The target is a pyridoxamine 5'-phosphate oxidase family protein from Pseudomonadota: MAKLTSQALEAWNNHDERMVLTTTSQDNAPNSIWVICAKLINDDQFVIANNAFSKTLQNINLGSRGSLLYIAPERESYQVKGTLEYHTDGPIYDDMKIWLDPKFPGKGALVLNIEEVYYGAEQVV

The starting binder is a nanobody, numbered sequentially rather than by an antibody scheme: QVQLVETGGGLVQPGGSLRLSCTASGFISSNGLMTWYRQAPGKQRELVAVISLSSGFTNYTDSVRGRFTISRDNTKNMVYLQMNSLKPEDTAVYYCNVNNTGSWGQGTQVTVSS

Computed backbone of the complex, before any changes:
Amino acid sequence: MAKLTSQALEAWNNHDERMVLTTTSQDNAPNSIWVICAKLINDDQFVIANNAFSKTLQNINLGSRGSLLYIAPERESYQVKGTLEYHTDGPIYDDMKIWLDPKFPGKGALVLNIEEVYYGAEQVV
Amino acid sequence: QVQLVETGGGLVQPGGSLRLSCTASGFISSNGLMTWYRQAPGKQRELVAVISLSSGFTNYTDSVRGRFTISRDNTKNMVYLQMNSLKPEDTAVYYCNVNNTGSWGQGTQVTVSS
């Protein structure tokens, strides 16, 4: 698994509240949703709370890879691609239920394992 | 480039108290989370406490609830962890983290020895 670069980490610290998570169906149809509740672990995994997944969850359950797009001031845009794991119990889920504001349902914890990182069009990892 | 500096650790007897401080260099998003983690030797890093920088929401892992209090000073980009009724099981290096980043400081050692 890959890690964010120091520049990608700096942008993550300052990212806009809303991010985009993209998954694909088995016939390669993309589905993009806004997400706001996510956490980075050890520079190599994002945990994204499932507050209202629908088609995204269907895609995850059928083995979709994922892409997370985030942006920081000065148009510092990053895309992170990787594999997805979905948890409804266990340590990652339990930690999410602690850090997630209880106003959000937090139905499950989606892990994105970092494989590729893009700064705009440039692959940096 | 984000620098997090943890201070306030030390050696204390069981039942004692310590106050940890976390200072973040000057770019905290108003929508962020400040968290305290700890790592005991041979164990995974575990979440201890969280405070929302926007709403002030706080939460704690069960083992510290009622003994530890997280708070913040927005004017100084500082977050505190007041630790009371310390037990040997609280012995660990304590780390703070901002906006759920993967960047970690050196931490501050807390040792509770009987």

All structures and binding effects here are predicted by computation, not measured in a laboratory.

What does the binder mutation S55A do in CDR2? Predicted affinity decreases. S55 only grazes target D101, and the variant's position on the target is uncertain. The lost hydroxyl may matter to the loop, but so faint a contact does not explain the result.

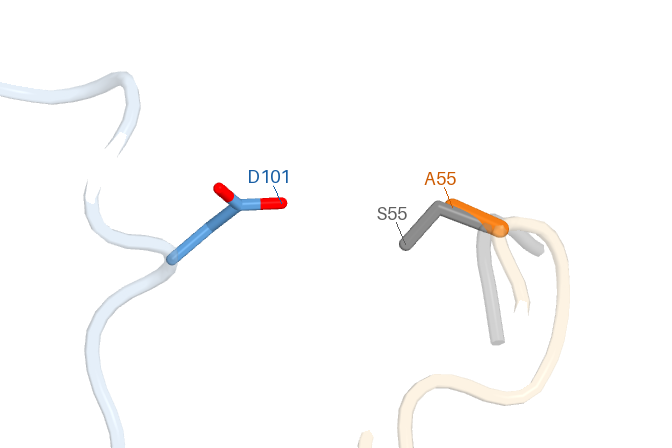
S55A near target D101, overlaid on the earlier pose, with the old side chain gray, the new one orange and target residues blue. Throughout, dashed lines are the polar contacts of just the one model drawn; the text goes by what most predictions agree on, which may be fewer bonds.

How do F57S in CDR2 and S103I in CDR3 fare together? The variant is predicted to bind more weakly, and its pose is unreliable. F57 lies against the target's L100, D101 and P102 loop, whereas S103 just brushes target L9 and D43. Losing the broad aromatic ring is a plausible cause, though the mutations are not separated.

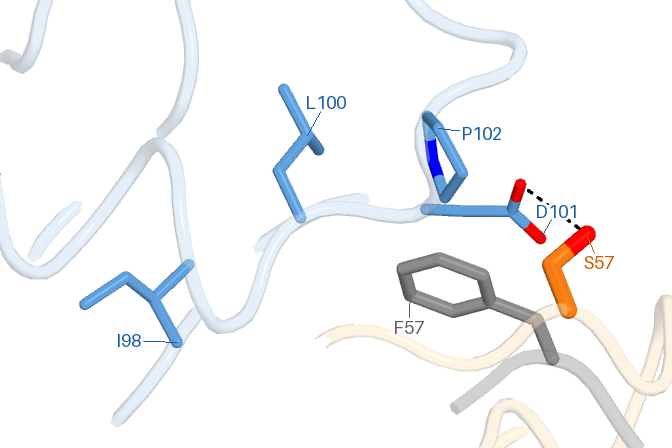
F57S beside target I98, L100, D101 and P102.

What follows from N99Q and G102A, both in CDR3? Predicted affinity hardly changes, and the parent stays. Q99 gives up hydrogen bonds to target W12 and N13, while binder N100 loses its backbone bond to target L40. A102 settles against target N42 and D43, and binder V50 against target I98 and W99, perhaps offsetting those losses.

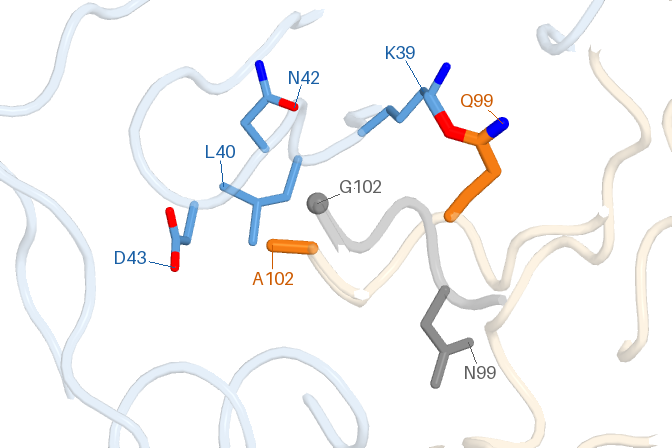
N99Q and G102A with target K39, L40, N42 and D43, the old binder overlaid on the new pose.

What happens with T101H in CDR3? It is predicted to strengthen binding, and the variant becomes the parent. Threonine touches target W12 and N13 and hydrogen-bonds to N13; histidine instead rests against L9 in the same helix. Binder S29 also gains contact with target N14. The ring's cover of a nonpolar side chain may outweigh the lost contacts, which include the bond between binder N100 and target L40.

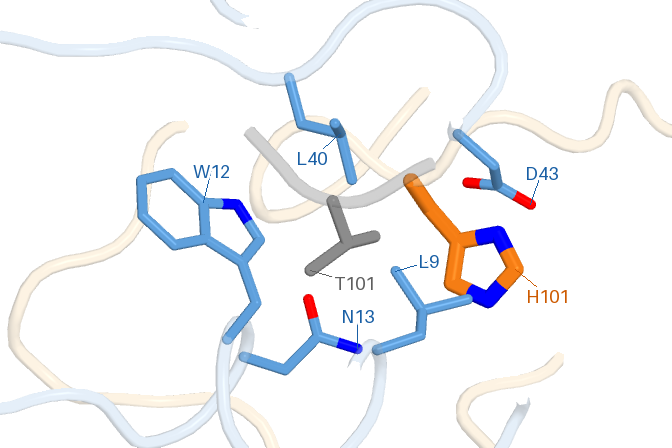
T101H among target L9, W12, N13, L40 and D43.

Does F27L in CDR1 make a difference? Predicted binding is about the same, so the parent is kept. The phenylalanine leans on target N14, while leucine scarcely reaches N13, and binder H101 gains a hydrogen bond to target N13. An aromatic ring seems dispensable at this polar patch.

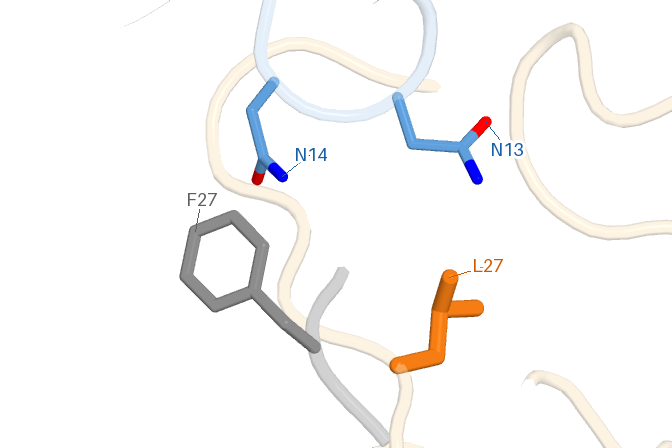
F27L near target N13 and N14.

What is the effect of L33T in CDR1? By the model, this variant is less likely to bind, and it has no dependable pose. L33 sits against target W99. Threonine is shorter and more polar, so it probably covers the tryptophan ring less well.

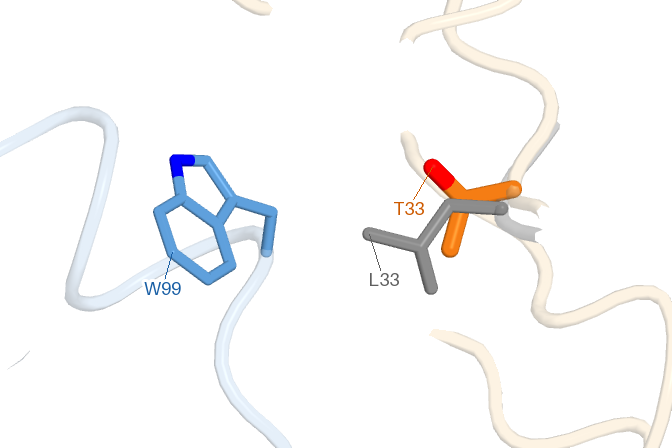
L33T beside target W99.

What if I28L in CDR1 is paired with F57M in CDR2? Predicted affinity decreases sharply, leaving the binding geometry in doubt. I28 hardly meets target N13, but F57 spans target L100, D101 and P102. Flexible methionine may be a poor substitute for a flat ring, although this second replacement of F57 also comes with another mutation.

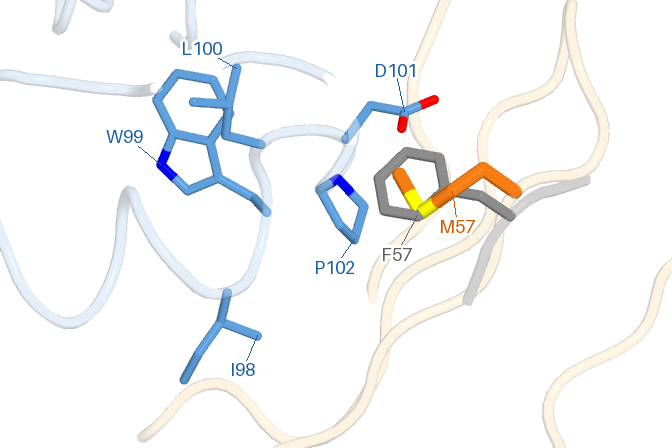
F57M with target residues I98 through P102.

How does CDR2 respond to V50L with S55Y? The pair is predicted to weaken binding greatly, and the model cannot place the variant with certainty. V50 contacts target I98, and S55 lies at the fringe of target D101. Both replacements are larger, so crowding at either site is possible.

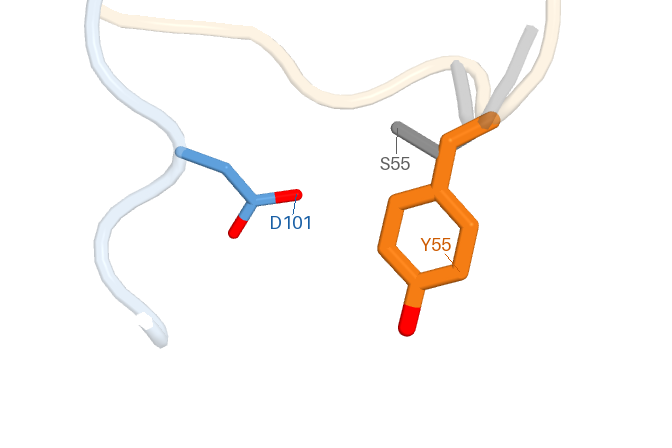
S55Y near target D101, overlaid on the earlier pose.

What comes of F27L in CDR1 with N100S and G102H in CDR3? The variant is predicted to bind more weakly, with an unresolved pose. In the parent, N100 touches target K39 and L40 and hydrogen-bonds to K39, while the G102 backbone bonds to target D43. Since F27L alone is neutral, suspicion falls on the CDR3 pair, without singling out either.

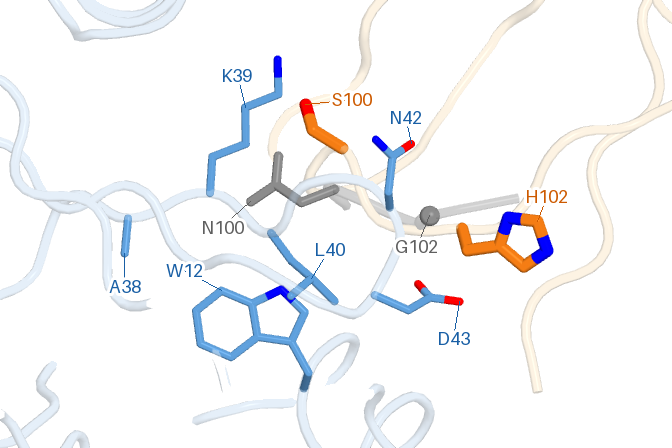
N100S and G102H among target W12, A38, K39, L40, N42 and D43.

Does I28V in CDR1 matter? Predicted affinity is essentially unchanged, and the parent stands. Isoleucine only skims target N13, and valine makes no lasting target contact, so trimming this side chain appears to cost little.

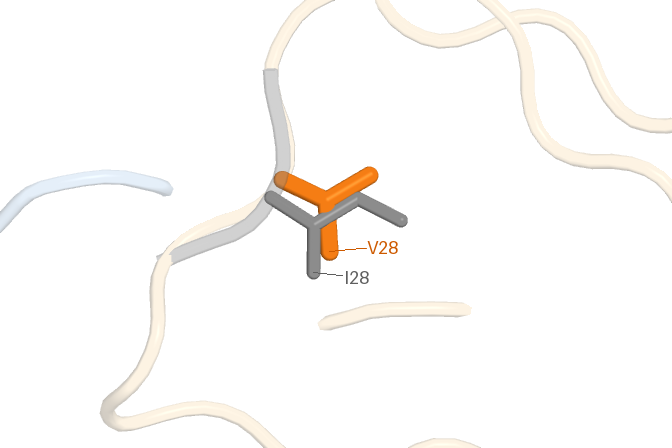
I28V, with no target residue close enough to draw.

What does V50Y do in CDR2? The variant is far less likely to bind, by the model, and no clear pose emerges. Valine fits against target I98, and a tyrosine ring probably needs more room than that site offers. Made alone, this mutation supports the crowding explanation for the earlier V50L pair.

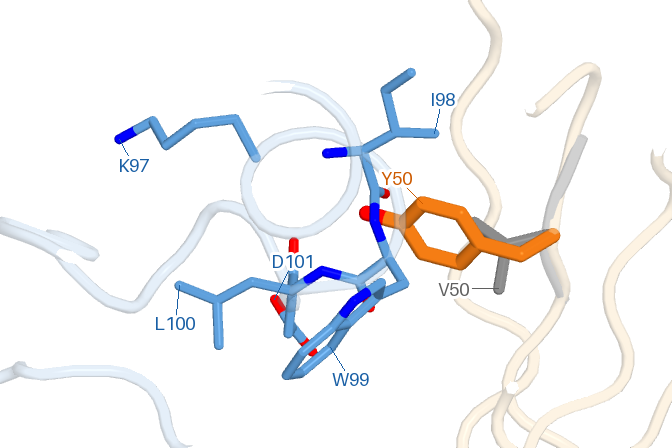
V50Y with target residues K97 through D101, overlaid on the earlier pose.

How does H101R in CDR3 turn out? Predicted affinity falls steeply, and the pose becomes doubtful. Histidine lies against target L9. Arginine brings a long, positively charged side chain that probably suits this nonpolar contact poorly, even with the target's acidic D43 nearby.

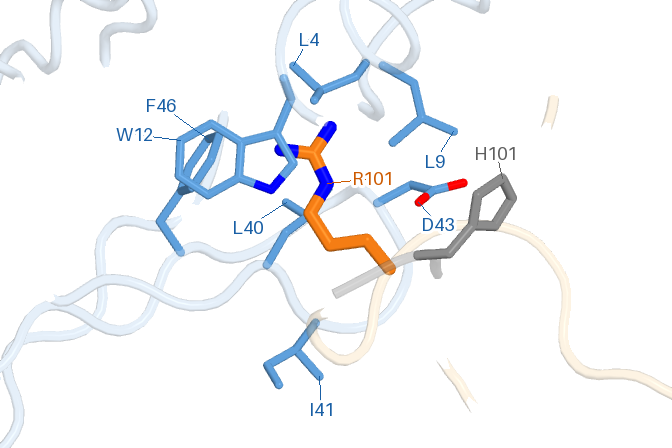
H101R among target L4, L9, W12, L40, I41, D43 and F46, overlaid on the earlier pose.

What results from V50A in CDR2 with N100Y in CDR3? Predicted binding holds level, so neither is retained. A50 has only faint contact with target I98 and W99. Y100 touches target N13 and L40 but loses the hydrogen bond to K39, as does binder Y37. CDR1 sheds contacts with target N14 and E17, while binder N59 gains a bond to the target K97 backbone. The gains and losses may cancel.

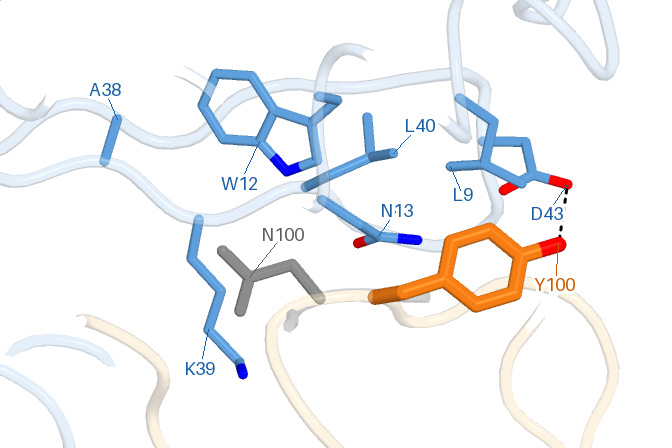
N100Y among target L9, W12, N13, A38, K39, L40 and D43.

What about L33F in CDR1 with N100G in CDR3? This variant is predicted to bind much more tightly and becomes the parent. F33 keeps the contact with target W99 and also reaches K39. G100 trades side-chain contacts with target K39 and L40 for backbone-to-backbone hydrogen bonds with N42 and D43. CDR1 shifts too, losing target E17 but forming backbone bonds to target N13 and N14. A broader ring and a more flexible CDR3 could both help; their shares are unknown.

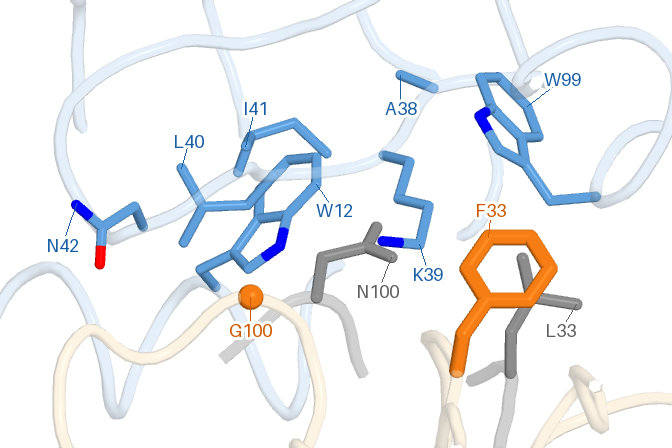
L33F and N100G with target W12, residues A38 through N42, and W99.

What happens when N59D in CDR2 joins N99E in CDR3? They are predicted to weaken binding severely, with no trustworthy pose. N59 touches target I98 and hydrogen-bonds to its backbone, and binder N99 bonds to target N13. Carboxylates cannot donate hydrogen bonds as amides do, and their charge may be unwelcome on a target with several acidic residues nearby. Either mutation could be responsible.

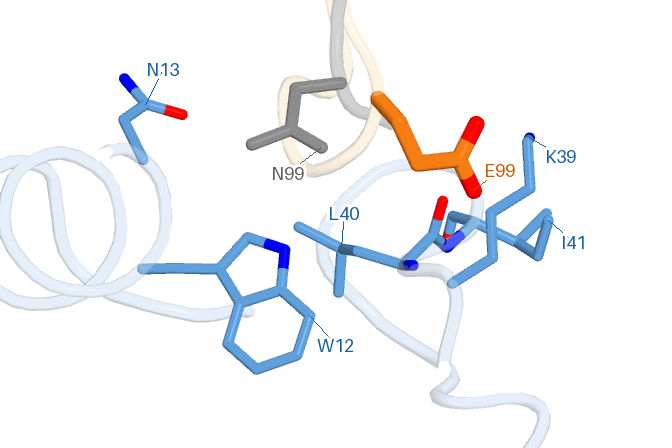
N99E with target W12, N13, K39, L40 and I41, overlaid on the earlier pose.

How do S29A and N31Q in CDR1 fare with G102S in CDR3? Predicted affinity increases, and all three pass into the new parent. A29 loses a hydrogen bond to target N13 but stays against it. Q31 keeps its bond to the target H15 backbone, adding contact with target N14 and a backbone bond with N13. S102 preserves the backbone bond to target D43, adds a side-chain bond to it and touches target N42. The richer polar network probably helps, but no mutation is isolated.

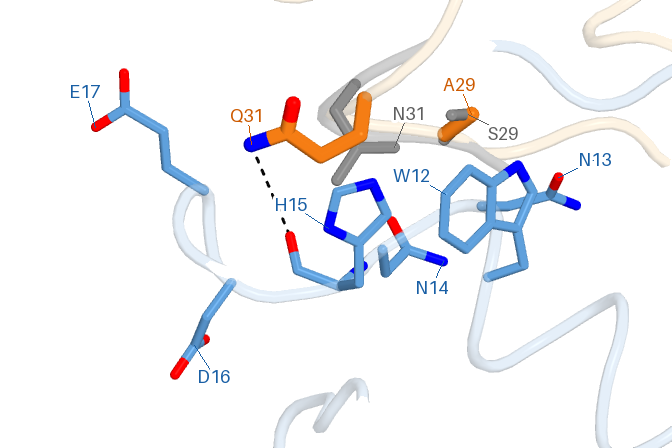
N31Q and S29A beside target residues W12 through E17.

What is the outcome of Q31P, N59I and H101Q, one in each CDR? By the model, the variant is much less likely to bind, and its placement is unclear. Proline lacks the backbone NH and side-chain amide that Q31 offers target N13 and H15. Isoleucine's side chain cannot hydrogen-bond to target I98, and glutamine removes the ring against target L9. Any of these could contribute.

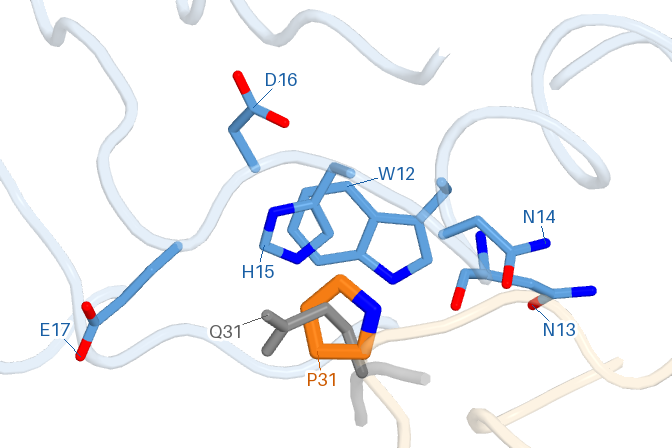
Q31P beside target residues W12 through E17, overlaid on the earlier pose.

What do Q31N and F33L in CDR1 do alongside N99I in CDR3? Predicted affinity drops heavily, and the pose is uncertain. The first two restore starting residues, shortening the side chains that reach target N14 and H15, and target K39 and W99. Isoleucine removes the amide bonded to target N13. The loss cannot be divided among them.

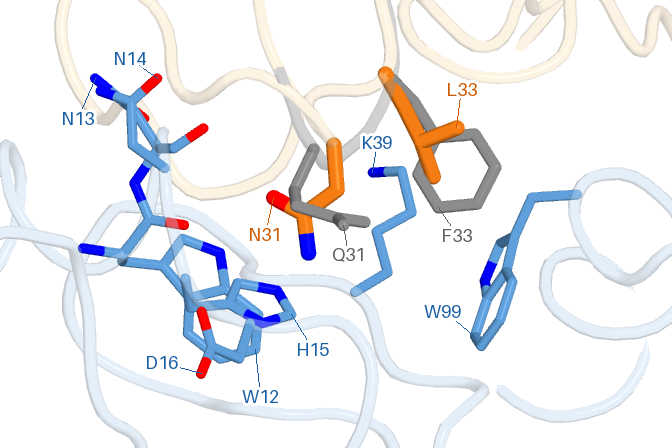
Q31N and F33L with target residues W12 through D16, K39 and W99, overlaid on the earlier pose.

The best design carries S29A, N31Q, L33F, N100G, T101H and G102S, and is predicted to bind much more tightly than the start, with a confidently modelled interface: QVQLVETGGGLVQPGGSLRLSCTASGFIASQGFMTWYRQAPGKQRELVAVISLSSGFTNYTDSVRGRFTISRDNTKNMVYLQMNSLKPEDTAVYYCNVNGHSSWGQGTQVTVSS

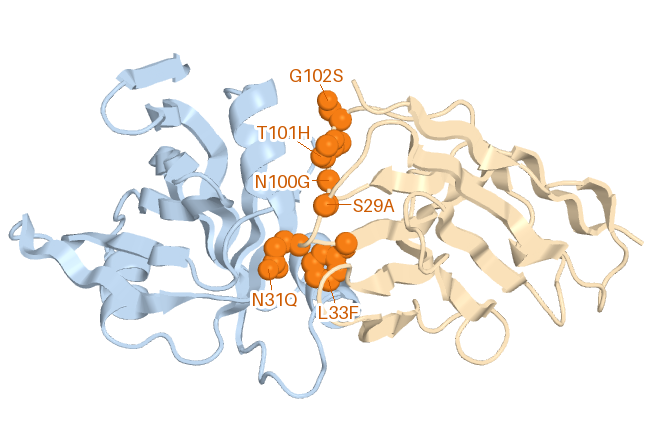
The final complex, with the target pale blue, the binder pale orange and side chains that differ from the start as orange spheres.

Against the target's I98 to P102 stretch, the predictions favor nonpolar cover: phenylalanine at binder 33 for W99, a small residue such as valine at 50 for I98, and phenylalanine at 57 for the loop. An amide at binder 59 supplies a hydrogen bond to the I98 backbone.

Elsewhere they mostly favor neutral hydrogen-bonding partners. Target N13 to H15 is met by the CDR1 backbone and binder S30, Q31 and N99. Target N42 and D43 pair with glycine at binder 100 and serine at 102, while histidine at 101 covers target L9 and bonds to N13. Binder 27 and 28 tolerate modest trimming.

The predictions argue against tyrosine at 50, threonine at 33, alanine at 55 and arginine at 101. Less certainly, since these occur only in combinations, they disfavor removing the ring at 57, proline at 31, and acidic or nonpolar replacements for the amides at 59 and 99.